# Reading an antibody interface with an N-acetyltransferase

The target, an N-acetyltransferase or one domain of it: MTIQYLEGKHRFYVPGLAGEPDVAEVTFQREGDNIGIIDHIYVNPNYRGQGIAEHLFELAVEKLKQEGRKIIPVCSYAKVQFERKTHLQHLLVKE

The starting antibody Fv: VH: QVQLQQSGPRLVRPSQTLSLTCAISGDSSSSKYILWSWIRQSPSRGLEWLGRTFYVEMWINKYAVSVESRITVNPDTSRNQFTLQLNSVTPEDTALYYCARGLWGIKFPNYFEYWGQGTLVTVSS VL: QSALTQPASVSGSPGQSITISCTGTSSILEGSNDVHWYQQHPDKAPKVLLYEVSKRPSGVSSRFSGSKSGNTASLTISGLQAEDQADYHCQSYESGLVTVFGGGTKLTVL

Predicted structure:
């Protein structure tokens, strides 16, 4: 089965099989014209270890970057990803 | 040291506007990555977050749904303070009101590190 | 009703361990949302005790520890002391940096 990543207005997600809950999501909010907030990442425990959270994170970052937004990571997963991926740190809202 | 000093009335009549001020020392109200918030506490509701403002090129506000039709949080950079206005108060708005300062961002833990001393506001005829 | 549920009270004797729970009424704590804990003594403002689930600020005793599993966060106090008698509040966030607090837990040390 190919993992399918879908875009919503305020999220990217992996749908479940027919009649089942979504497998995973990243959610984000837009503040004004210039700011994006990555506030939640969830992956169903049965699907962990497949790189789904990292891919969702990358999708959210790329979307916010394409919109010209600086990013506030709120959840601990997103904070860790920005710490690890120093090439993305220029996208952070700066001091 | 960052300090938050509150001021404002302790008794407000129903239907009036509650106004409180939080004066900041040791930091600037326009500092980036700072969450300026109002939080209240009552025996029946515990700690209740009311709203916050922060500055990133402009002031960005968010309010609790329960009060969003009645609340305004305003920064005042010229006096290094921020204010709470809560319109149309009822006795259920009686509470101990705190202003609080938190940080946010990649290396900041998004909790409220500094709190004002608290102002007990009674809403009564 | 708060988005985070805590027991109204817990008690323990000096030297014992106790745990205070904080459970989402929705699935707010599932996934990567942070949880913070505050200690509040009578007539004082809350003071941060733990942040980001399990991290201790400088000056907070290692007797305080935290964890999160599924939709529940836990604060554990080991070696209970009289000065631990206080109210304890959990905190997390909903979308858009909207802060939510638990209802608070009164800890009595007997």
């Amino acid at each position: 089965m190919t993992i399918q990543y879908l875009e919503g207005k305020h999220r990217f997600y992996v749908p479940g099989l027919a009649g089942e809950p979504d497998v995973a999501e990243v959610t984000f909010q837009r503040e004004g014209d210039n700011i994006g907030i990555i506030d939640h990442i969830y992956v169903n425990p049965n699907y962990r270890g497949q790189g789904i959270a990292e891919h969702l994170f990358e999708l959210a970052v790329e979307k916010l970057k394409q919109e010209g937004r600086k990013i506030i990571p709120v959840c601990s997963y997103a904070k860790v990803q920005f710490e690890r991926k120093t090439h993305l740190q220029h996208l952070l809202v700066k001091e | 040291q960052v300090q938050l000093q509150q001021s404002g009335p302790r008794l407000v009549r129903p239907s009036q506007t509650l106004s409180l001020t939080c004066a900041i020392s040791g930091d600037s109200s326009s500092s980036k990555y700072i969450l300026w918030s109002w939080i209240r506490q009552s025996p029946s509701r515990g700690l209740e977050w009311l709203g916050r403002t922060f500055y990133v090129e402009m002031w960005i506000n968010k309010y609790a749904v329960s009060v969003e039709s009645r609340i305004t949080v305003n920064p005042d950079t010229s006096r290094n303070q921020f204010t709470l206005q809560l319109n149309s108060v009822t006795p259920e708005d009686t509470a101990l009101y705190y202003c609080a300062r938190g940080l946010w961002g990649i290396k900041f833990p998004n909790y409220f590190e500094y709190w004002g001393q608290g102002t007990l506001v009674t809403v009564s005829s | 009703q708060s988005a985070l549920t805590q027991p109204a009270s817990v008690s323990g004797s000096p030297g014992q361990s106790i745990t205070i729970s904080c459970t989402g009424t929705s699935s707010i704590l599932e996934g990567s949302n942070d949880v913070h804990w505050y200690q509040q003594h009578p007539d004082k403002a809350p003071k941060v005790l733990l942040y980001e689930v399990s991290k201790r600020p400088s000056g907070v005793s290692s007797r305080f520890s935290g964890s999160k599993s599924g939709n529940t966060a836990s604060l554990t106090i080991s070696g209970l002391q009289a000065e631990d008698q206080a109210d304890y509040h959990c905190q997390s966030y909903e979308s858009g940096l909207v802060t939510v607090f638990g209802g608070g837990t009164k800890l009595t040390v007997l």

The site on the target includes strand residues such as Glu31, Ile35, Asp39, His40 and Ile72, helical residues such as Ser76, Lys79 and Glu83, and loop residues such as Val74, Val93 and Glu95. Numbering runs sequentially along each chain and follows no antibody scheme. Every structure and every gain or loss in binding is a computed prediction, unconfirmed by experiment.

Each variant is built on the best design so far, called the reference, and is compared with it. Replacements carry forward only when a variant becomes the new reference.

## Around target Glu31 and Lys79

Heavy-chain Ile60 rests against target Glu31, and light-chain Asp34 forms a salt bridge with target Lys79. What follows from combining heavy-chain p.Ile60Tyr with light-chain p.Asp34Phe?

The variant scores below the reference. No reliable bound structure emerges, so its contacts are unknown. Lost charge pairing or added aromatic bulk could be responsible, and the two replacements cannot be judged separately.

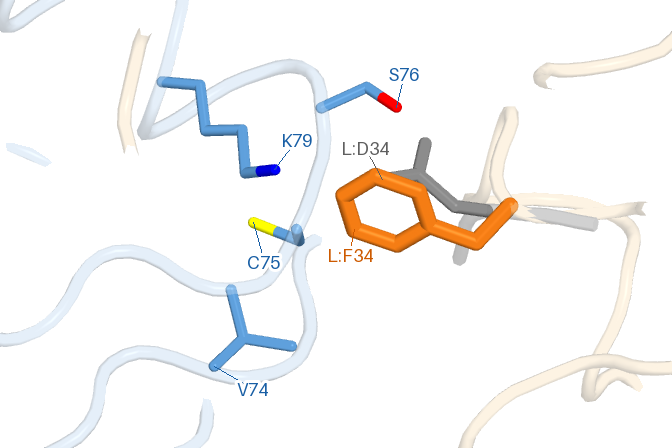
Light-chain p.Asp34Phe, with the old side chain in gray, the new one in orange, and target Val74, Cys75, Ser76 and Lys79 in blue. Dashes in these pictures mark polar contacts in a single prediction; the text goes by what most predictions agree on, which may be fewer bonds.

Heavy-chain Gly105, in CDR-H3, only grazes target Lys79. What does adding a methyl group through p.Gly105Ala do?

The calculation disfavors it and cannot place the antibody with confidence. The loop may need a backbone shape that glycine adopts more easily than other residues.

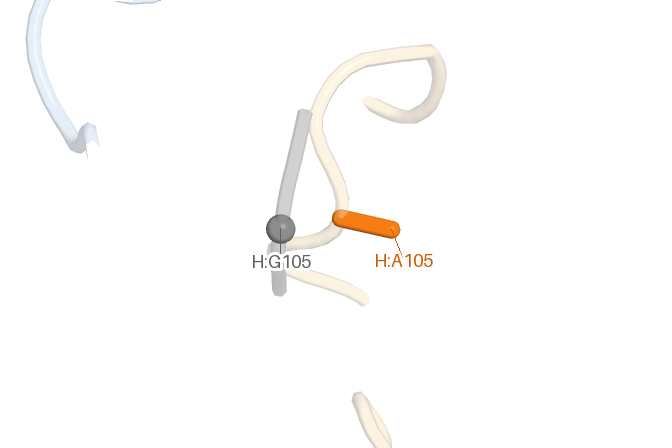
Heavy-chain p.Gly105Ala, with no target residue near enough to be drawn.

Light-chain p.Asp34Asn keeps the shape of the side chain paired with target Lys79 but removes its charge. How does it fare alone?

It scores below the reference, again without a dependable model of the complex. Since size hardly changes, the negative charge probably matters here.

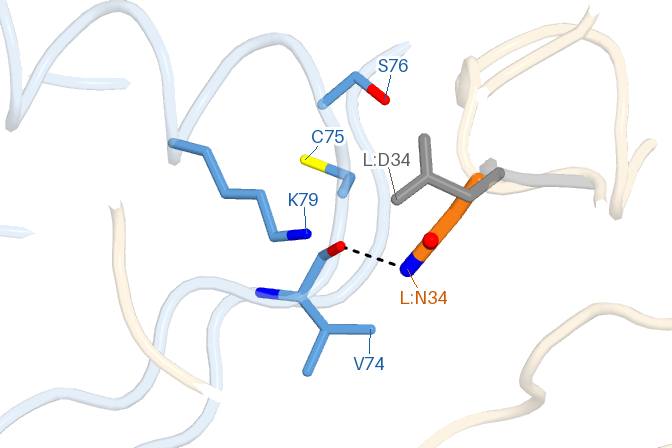
Light-chain p.Asp34Asn beside target Val74, Cys75, Ser76 and Lys79.

Heavy-chain Tyr33 hydrogen-bonds to the backbone of target Val93, Lys94 and Glu95 and lies against the last two. What if heavy-chain p.Tyr33Phe accompanies light-chain p.Asp34Asn, which neutralizes the partner of target Lys79?

The pair scores about level with the reference and is not kept. Heavy-chain Phe33 packs along target Val93 to Glu95 without the hydrogen bonds, and light-chain Asn34 bonds to the backbone of target Val74. Heavy-chain Trp104 also reaches that valine, while light-chain Asn33 loses its bond to target His40. Because p.Asp34Asn alone is disfavored, the phenylalanine appears to compensate.

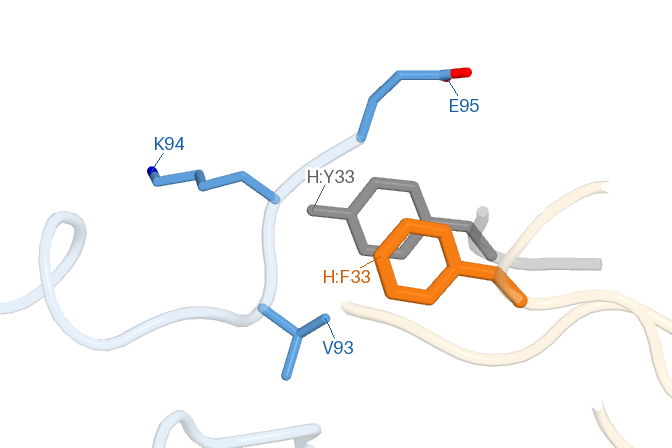
Heavy-chain p.Tyr33Phe beside target Val93, Lys94 and Glu95.

How do smaller side chains fare at the positions facing target Glu31 and Lys79, with heavy-chain p.Ile60Val and light-chain p.Asp34Ser?

This variant is disfavored, and its binding geometry is uncertain. Loss of the aspartate's charge would fit the earlier results, although the shorter valine may contribute.

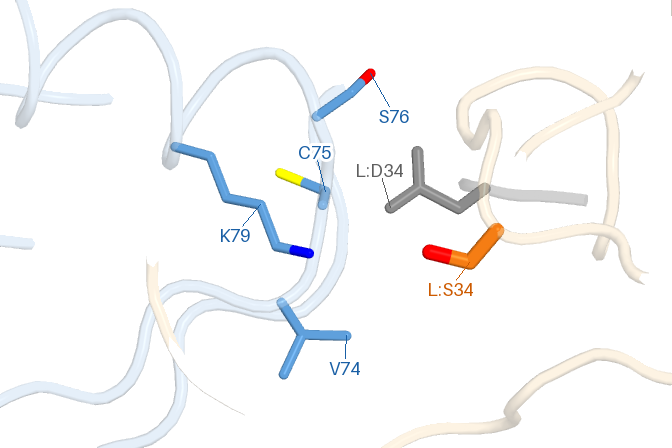
Light-chain p.Asp34Ser near target Val74, Cys75, Ser76 and Lys79.

## CDR-H2 and CDR-H1

Heavy-chain Met58, in CDR-H2, makes no lasting contact with the target. Does p.Met58Gln matter?

The variant scores above the reference and takes its place. Heavy-chain Gln58 brushes target Gly32 and Asp33, and light-chain Asn33 gains packing against target His40. An amide plausibly suits this polar target loop better than methionine does, though such light contact is only a partial explanation.

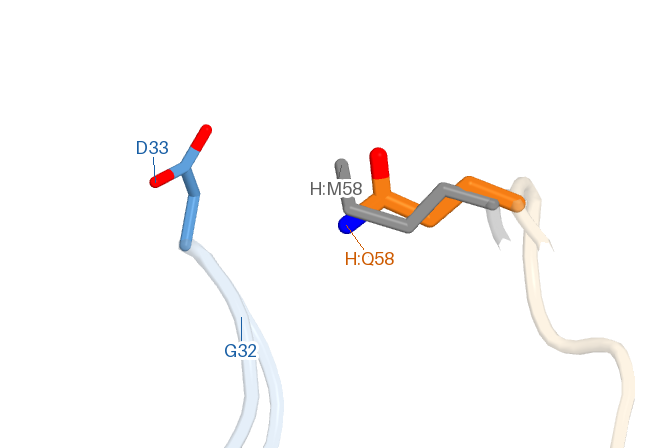
Heavy-chain p.Met58Gln next to target Gly32 and Asp33.

In this reference, heavy-chain Tyr33 lies along target Val93, Lys94 and Glu95 and hydrogen-bonds to the valine's backbone. What is the effect of p.Tyr33Ile?

The calculation strongly favors it, so the reference now carries heavy-chain Ile33 and Gln58. The isoleucine packs against target Ile72 and Val93. Heavy-chain Trp104 shifts from target Val93 to Val74, and light-chain Leu97 meets target Asp39. Contacts lapse between heavy-chain Lys32 and target Glu95, and between light-chain Ser95 and target Gln29. A branched aliphatic group seems to fit this hydrophobic patch, and the tyrosine hydroxyl looks dispensable, as the phenylalanine variant suggests.

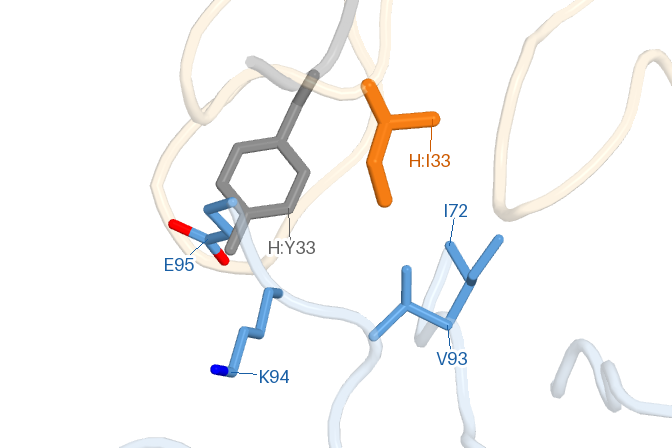
Heavy-chain p.Tyr33Ile with target Ile72, Val93, Lys94 and Glu95.

## The glycines of CDR-H3 and CDR-L1

Heavy-chain Gly105 now skims target Lys79 and Glu95. How does a neutral polar side chain, introduced by p.Gly105Gln, do near these charges?

It scores below the reference. The glutamine makes only glancing contact with target Lys79, so it probably gives up glycine's flexibility for little return.

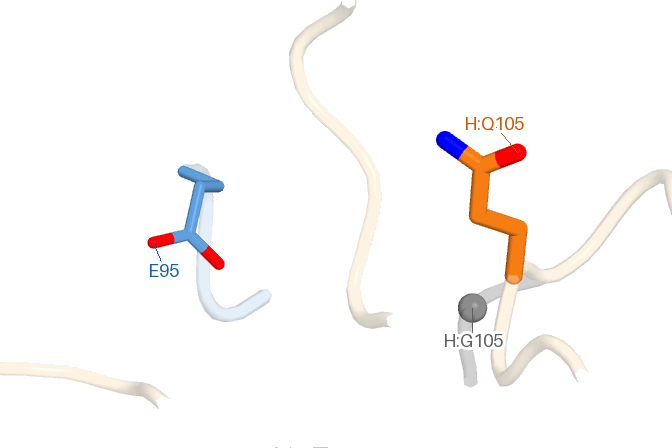
Heavy-chain p.Gly105Gln near target Glu95.

Light-chain Gly31 lightly touches target His40, Ile41 and Tyr42. What happens with p.Gly31Asp?

The variant falls far below the reference. Yet the aspartate packs against target Tyr42 and Val43, hydrogen-bonds to that valine's backbone and forms a salt bridge with target Arg48. These contacts do not explain the result. Backbone strain or the cost of stripping water from a carboxylate may outweigh them.

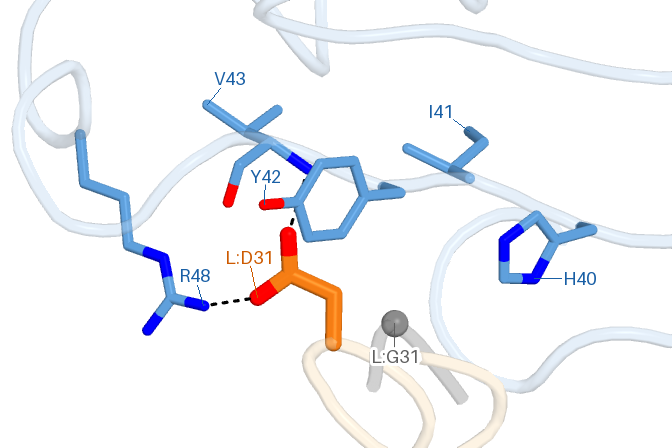
Light-chain p.Gly31Asp among target His40, Ile41, Tyr42, Val43 and Arg48.

Heavy-chain p.Gly105Lys puts a positive charge where glycine sits at the fringe of target Lys79 and Glu95. Which way does the prediction move?

It is strongly disfavored. The new lysine scarcely reaches target Glu95. Heavy-chain Ile106 leaves target Pro73, and heavy-chain Phe108 and Asn110 lose their hydrogen bonds to target Lys79 and Val74, respectively. Heavy-chain Lys107 gains packing with target Glu83 and light-chain Ser32 bonds to target Ser76, but these apparently cannot offset a disturbed CDR-H3.

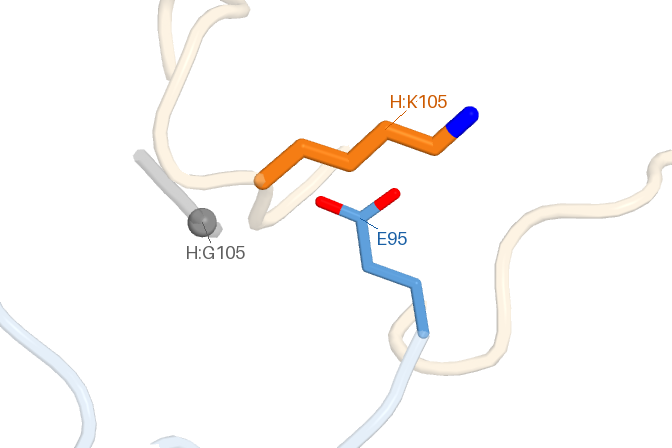
Heavy-chain p.Gly105Lys near target Glu95.

## CDR-H3 along target Ile72 to Glu95

Heavy-chain Ser30 has no steady target partner, while heavy-chain Trp104 lies against target Ile72 and Val74. How do p.Ser30Thr and p.Trp104Leu fare together?

The pair is favored, and both replacements enter the reference. The threonine still has no steady partner, and the leucine retains target Ile72. Elsewhere, heavy-chain Ile60 meets target Ile35, heavy-chain Lys62 regains a salt bridge with target Glu31, and light-chain Ser95 returns to target Gln29. Heavy-chain Ile33 loses target Ile72, and light-chain Leu97 loses target Asp39. The smaller leucine may let the interface settle differently, but neither replacement can be credited alone.

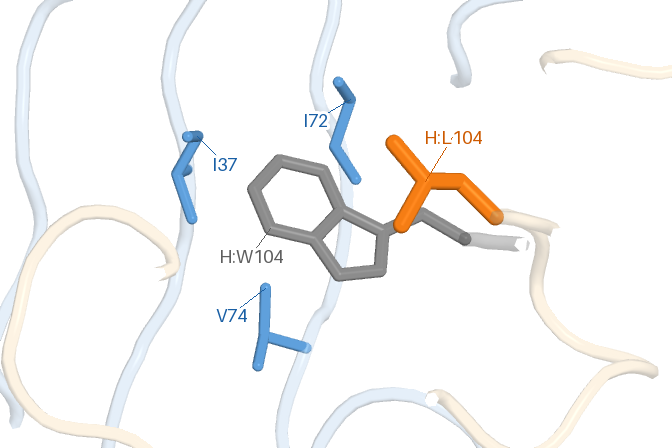
Heavy-chain p.Trp104Leu with target Ile37, Ile72 and Val74.

With heavy-chain Leu104 resting on target Ile72, what does p.Leu104Tyr bring?

This variant scores far below the reference. Tyrosine keeps target Ile72 and heavy-chain Ile33 regains it, but the bridge from heavy-chain Lys62 to target Glu31 breaks. Heavy-chain Ile106 also loses target Lys79, and light-chain Asp34 loses a hydrogen bond to the backbone of target Ser76. A large ring here may displace other parts of the interface, which would also fit the tryptophan result.

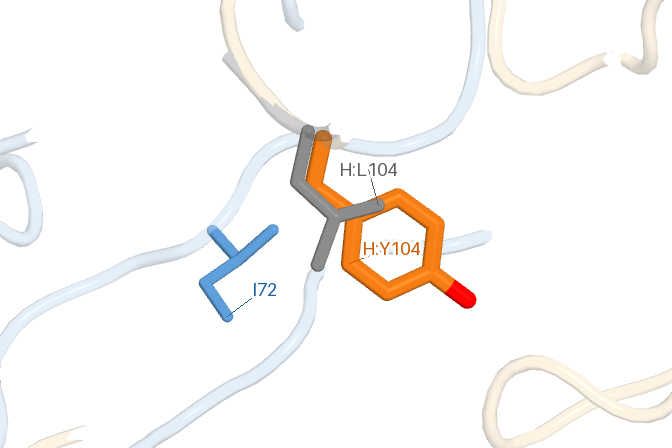
Heavy-chain p.Leu104Tyr beside target Ile72.

Heavy-chain Pro109 makes marginal contact with target Lys79. How does an opposite charge, through p.Pro109Glu, compare?

The calculation disfavors it. Glutamate likewise only grazes the lysine. Light-chain Asp34 forms the salt bridge instead, giving up the backbone of target Ser76, to which light-chain Ser32 now bonds. Heavy-chain Ile106 loses target Lys79 and Glu83, suggesting that proline helps hold the loop in shape.

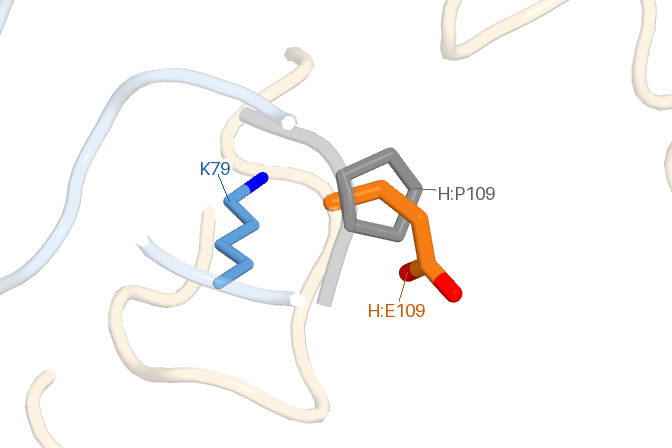
Heavy-chain p.Pro109Glu near target Lys79.

Heavy-chain Ile106 nestles against target Pro73, Lys79, Glu83 and Leu92. What results from p.Ile106Asp?

The prediction is essentially unchanged, and the reference stays. Aspartate keeps only target Pro73 and Leu92, so the remaining packing may be worth little, or its loss may be offset in ways the contacts do not show.

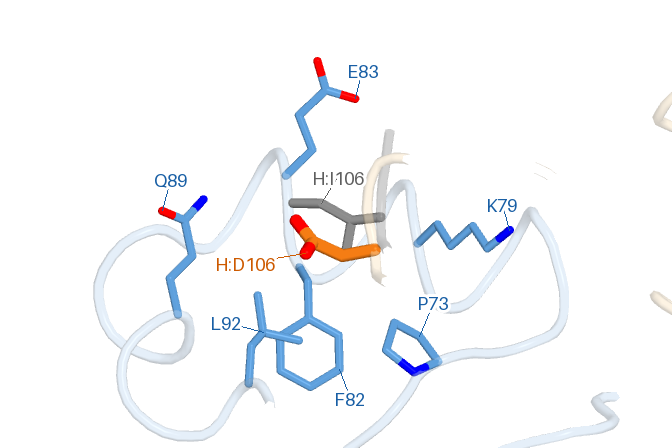
Heavy-chain p.Ile106Asp among target Pro73, Lys79, Phe82, Glu83, Gln89 and Leu92.

Now that it follows a leucine, heavy-chain Gly105 brushes only target Lys79. How does p.Gly105Lys fare in this setting?

It scores below the reference. The new lysine does pack against target Glu95, but light-chain Gly96 loses its backbone hydrogen bond to target Asp39. With alanine, glutamine and lysine all disfavored, the likely problem is having a side chain here at all.

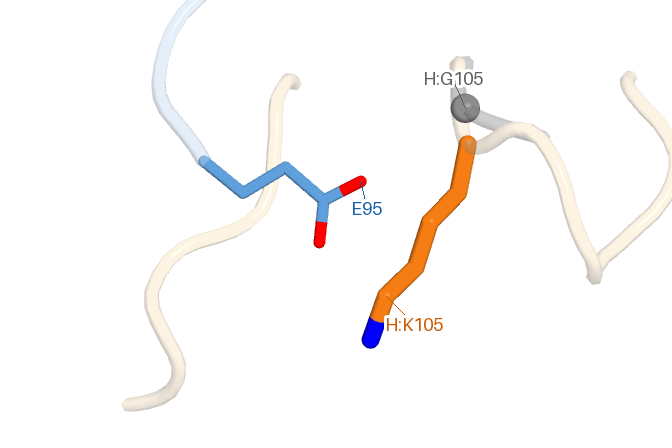
Heavy-chain p.Gly105Lys with target Glu95.

Heavy-chain p.Ile106Asn places a neutral amide where isoleucine meets target Pro73, Lys79, Glu83 and Leu92. Where does it rank?

It roughly ties with the reference and is not retained. Asparagine keeps all those partners except target Glu83. Taken with the aspartate result, this suggests that the position does not require a hydrophobic residue.

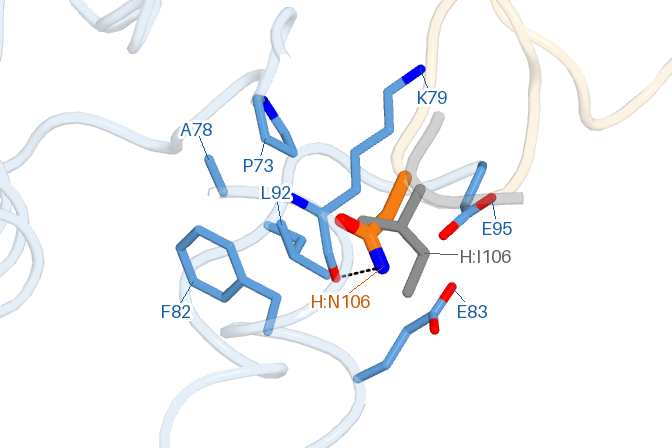
Heavy-chain p.Ile106Asn with target residues including Pro73, Lys79, Glu83 and Leu92.

## CDR-L3 and neighboring loops

Light-chain Asn33 packs against and hydrogen-bonds to target His40, while the backbone of light-chain Gly96 bonds to target Asp39. What do p.Asn33Met and p.Gly96Ala do together?

They score about the same as the reference, which stands. Methionine keeps the histidine packing without the hydrogen bond. Alanine preserves the backbone bond and adds contact with target Gln29. Both replacements may be neutral, or their effects may cancel.

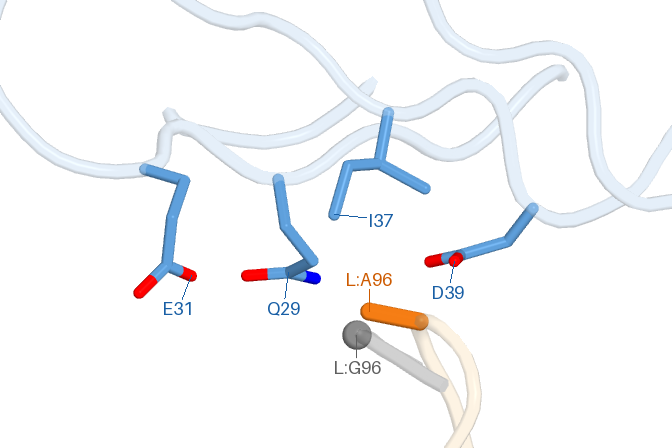
Light-chain p.Gly96Ala with target Gln29, Glu31, Ile37 and Asp39.

Heavy-chain Pro109 just reaches target Lys79, and light-chain Leu97 lies on target Val74. How does heavy-chain p.Pro109Gln fare alongside light-chain p.Leu97Met?

The combination is disfavored. Glutamine stays at the edge of target Lys79, while methionine touches both target Ile37 and Val74. Heavy-chain Ile106 loses target Lys79, and light-chain Asp34 loses its bond to the backbone of target Ser76. Both losses also accompany p.Pro109Glu, which points toward the missing proline without clearing the methionine.

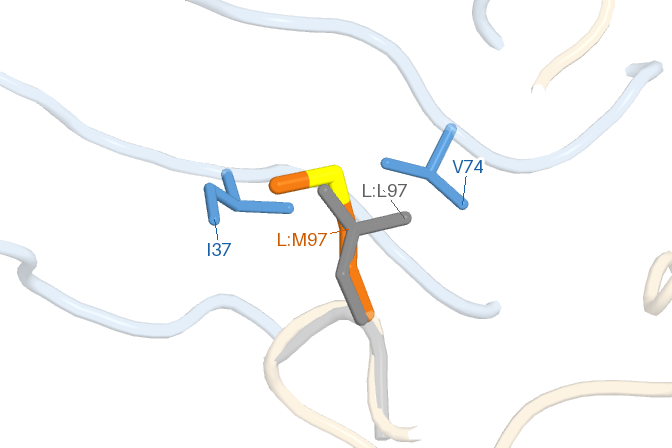
Light-chain p.Leu97Met beside target Ile37 and Val74.

## The whole interface

The best design of the series carries heavy-chain p.Ser30Thr, p.Tyr33Ile, p.Met58Gln and p.Trp104Leu, with an unchanged light chain. Its predicted binding ranks far above that of the start, and its interface is modelled with confidence.

Its sequence is: VH: QVQLQQSGPRLVRPSQTLSLTCAISGDSSTSKIILWSWIRQSPSRGLEWLGRTFYVEQWINKYAVSVESRITVNPDTSRNQFTLQLNSVTPEDTALYYCARGLLGIKFPNYFEYWGQGTLVTVSS VL: QSALTQPASVSGSPGQSITISCTGTSSILEGSNDVHWYQQHPDKAPKVLLYEVSKRPSGVSSRFSGSKSGNTASLTISGLQAEDQADYHCQSYESGLVTVFGGGTKLTVL

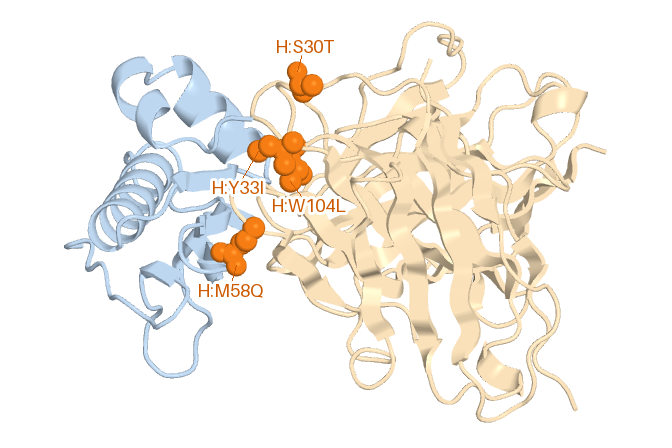
The final complex, with the target in pale blue, the antibody in pale orange and the side chains that differ from the start as orange spheres.

The predictions favor aliphatic side chains of moderate size at heavy-chain positions 33 and 104, facing target Val93 and Ile72. Heavy-chain Phe54, Val56 and Ile60 extend this hydrophobic packing across to target Ile35. At the polar rim, heavy-chain Gln58 is favored and, in the final model, bonds to the backbone of target Asp33. Heavy-chain Arg52 and Lys62 supply positive charge to target Glu31, though no variant tests them.

Near target Ser76 and Lys79, the calculation prefers aspartate at light-chain position 34, where it ends up hydrogen-bonded to the serine. Backbone hydrogen bonds also join light-chain Ser32 to target Ile41, light-chain Gly96 to target Asp39, and heavy-chain Phe108 to target Lys79. Heavy-chain position 106 accepts isoleucine, aspartate or asparagine about equally.

The predictions argue against tyrosine at heavy-chain positions 33 and 104, and against replacing heavy-chain Gly105, heavy-chain Pro109 or light-chain Gly31. These last residues hardly touch the target but probably shape the loops that do, and giving them charges to match nearby target residues is disfavored in every case tried.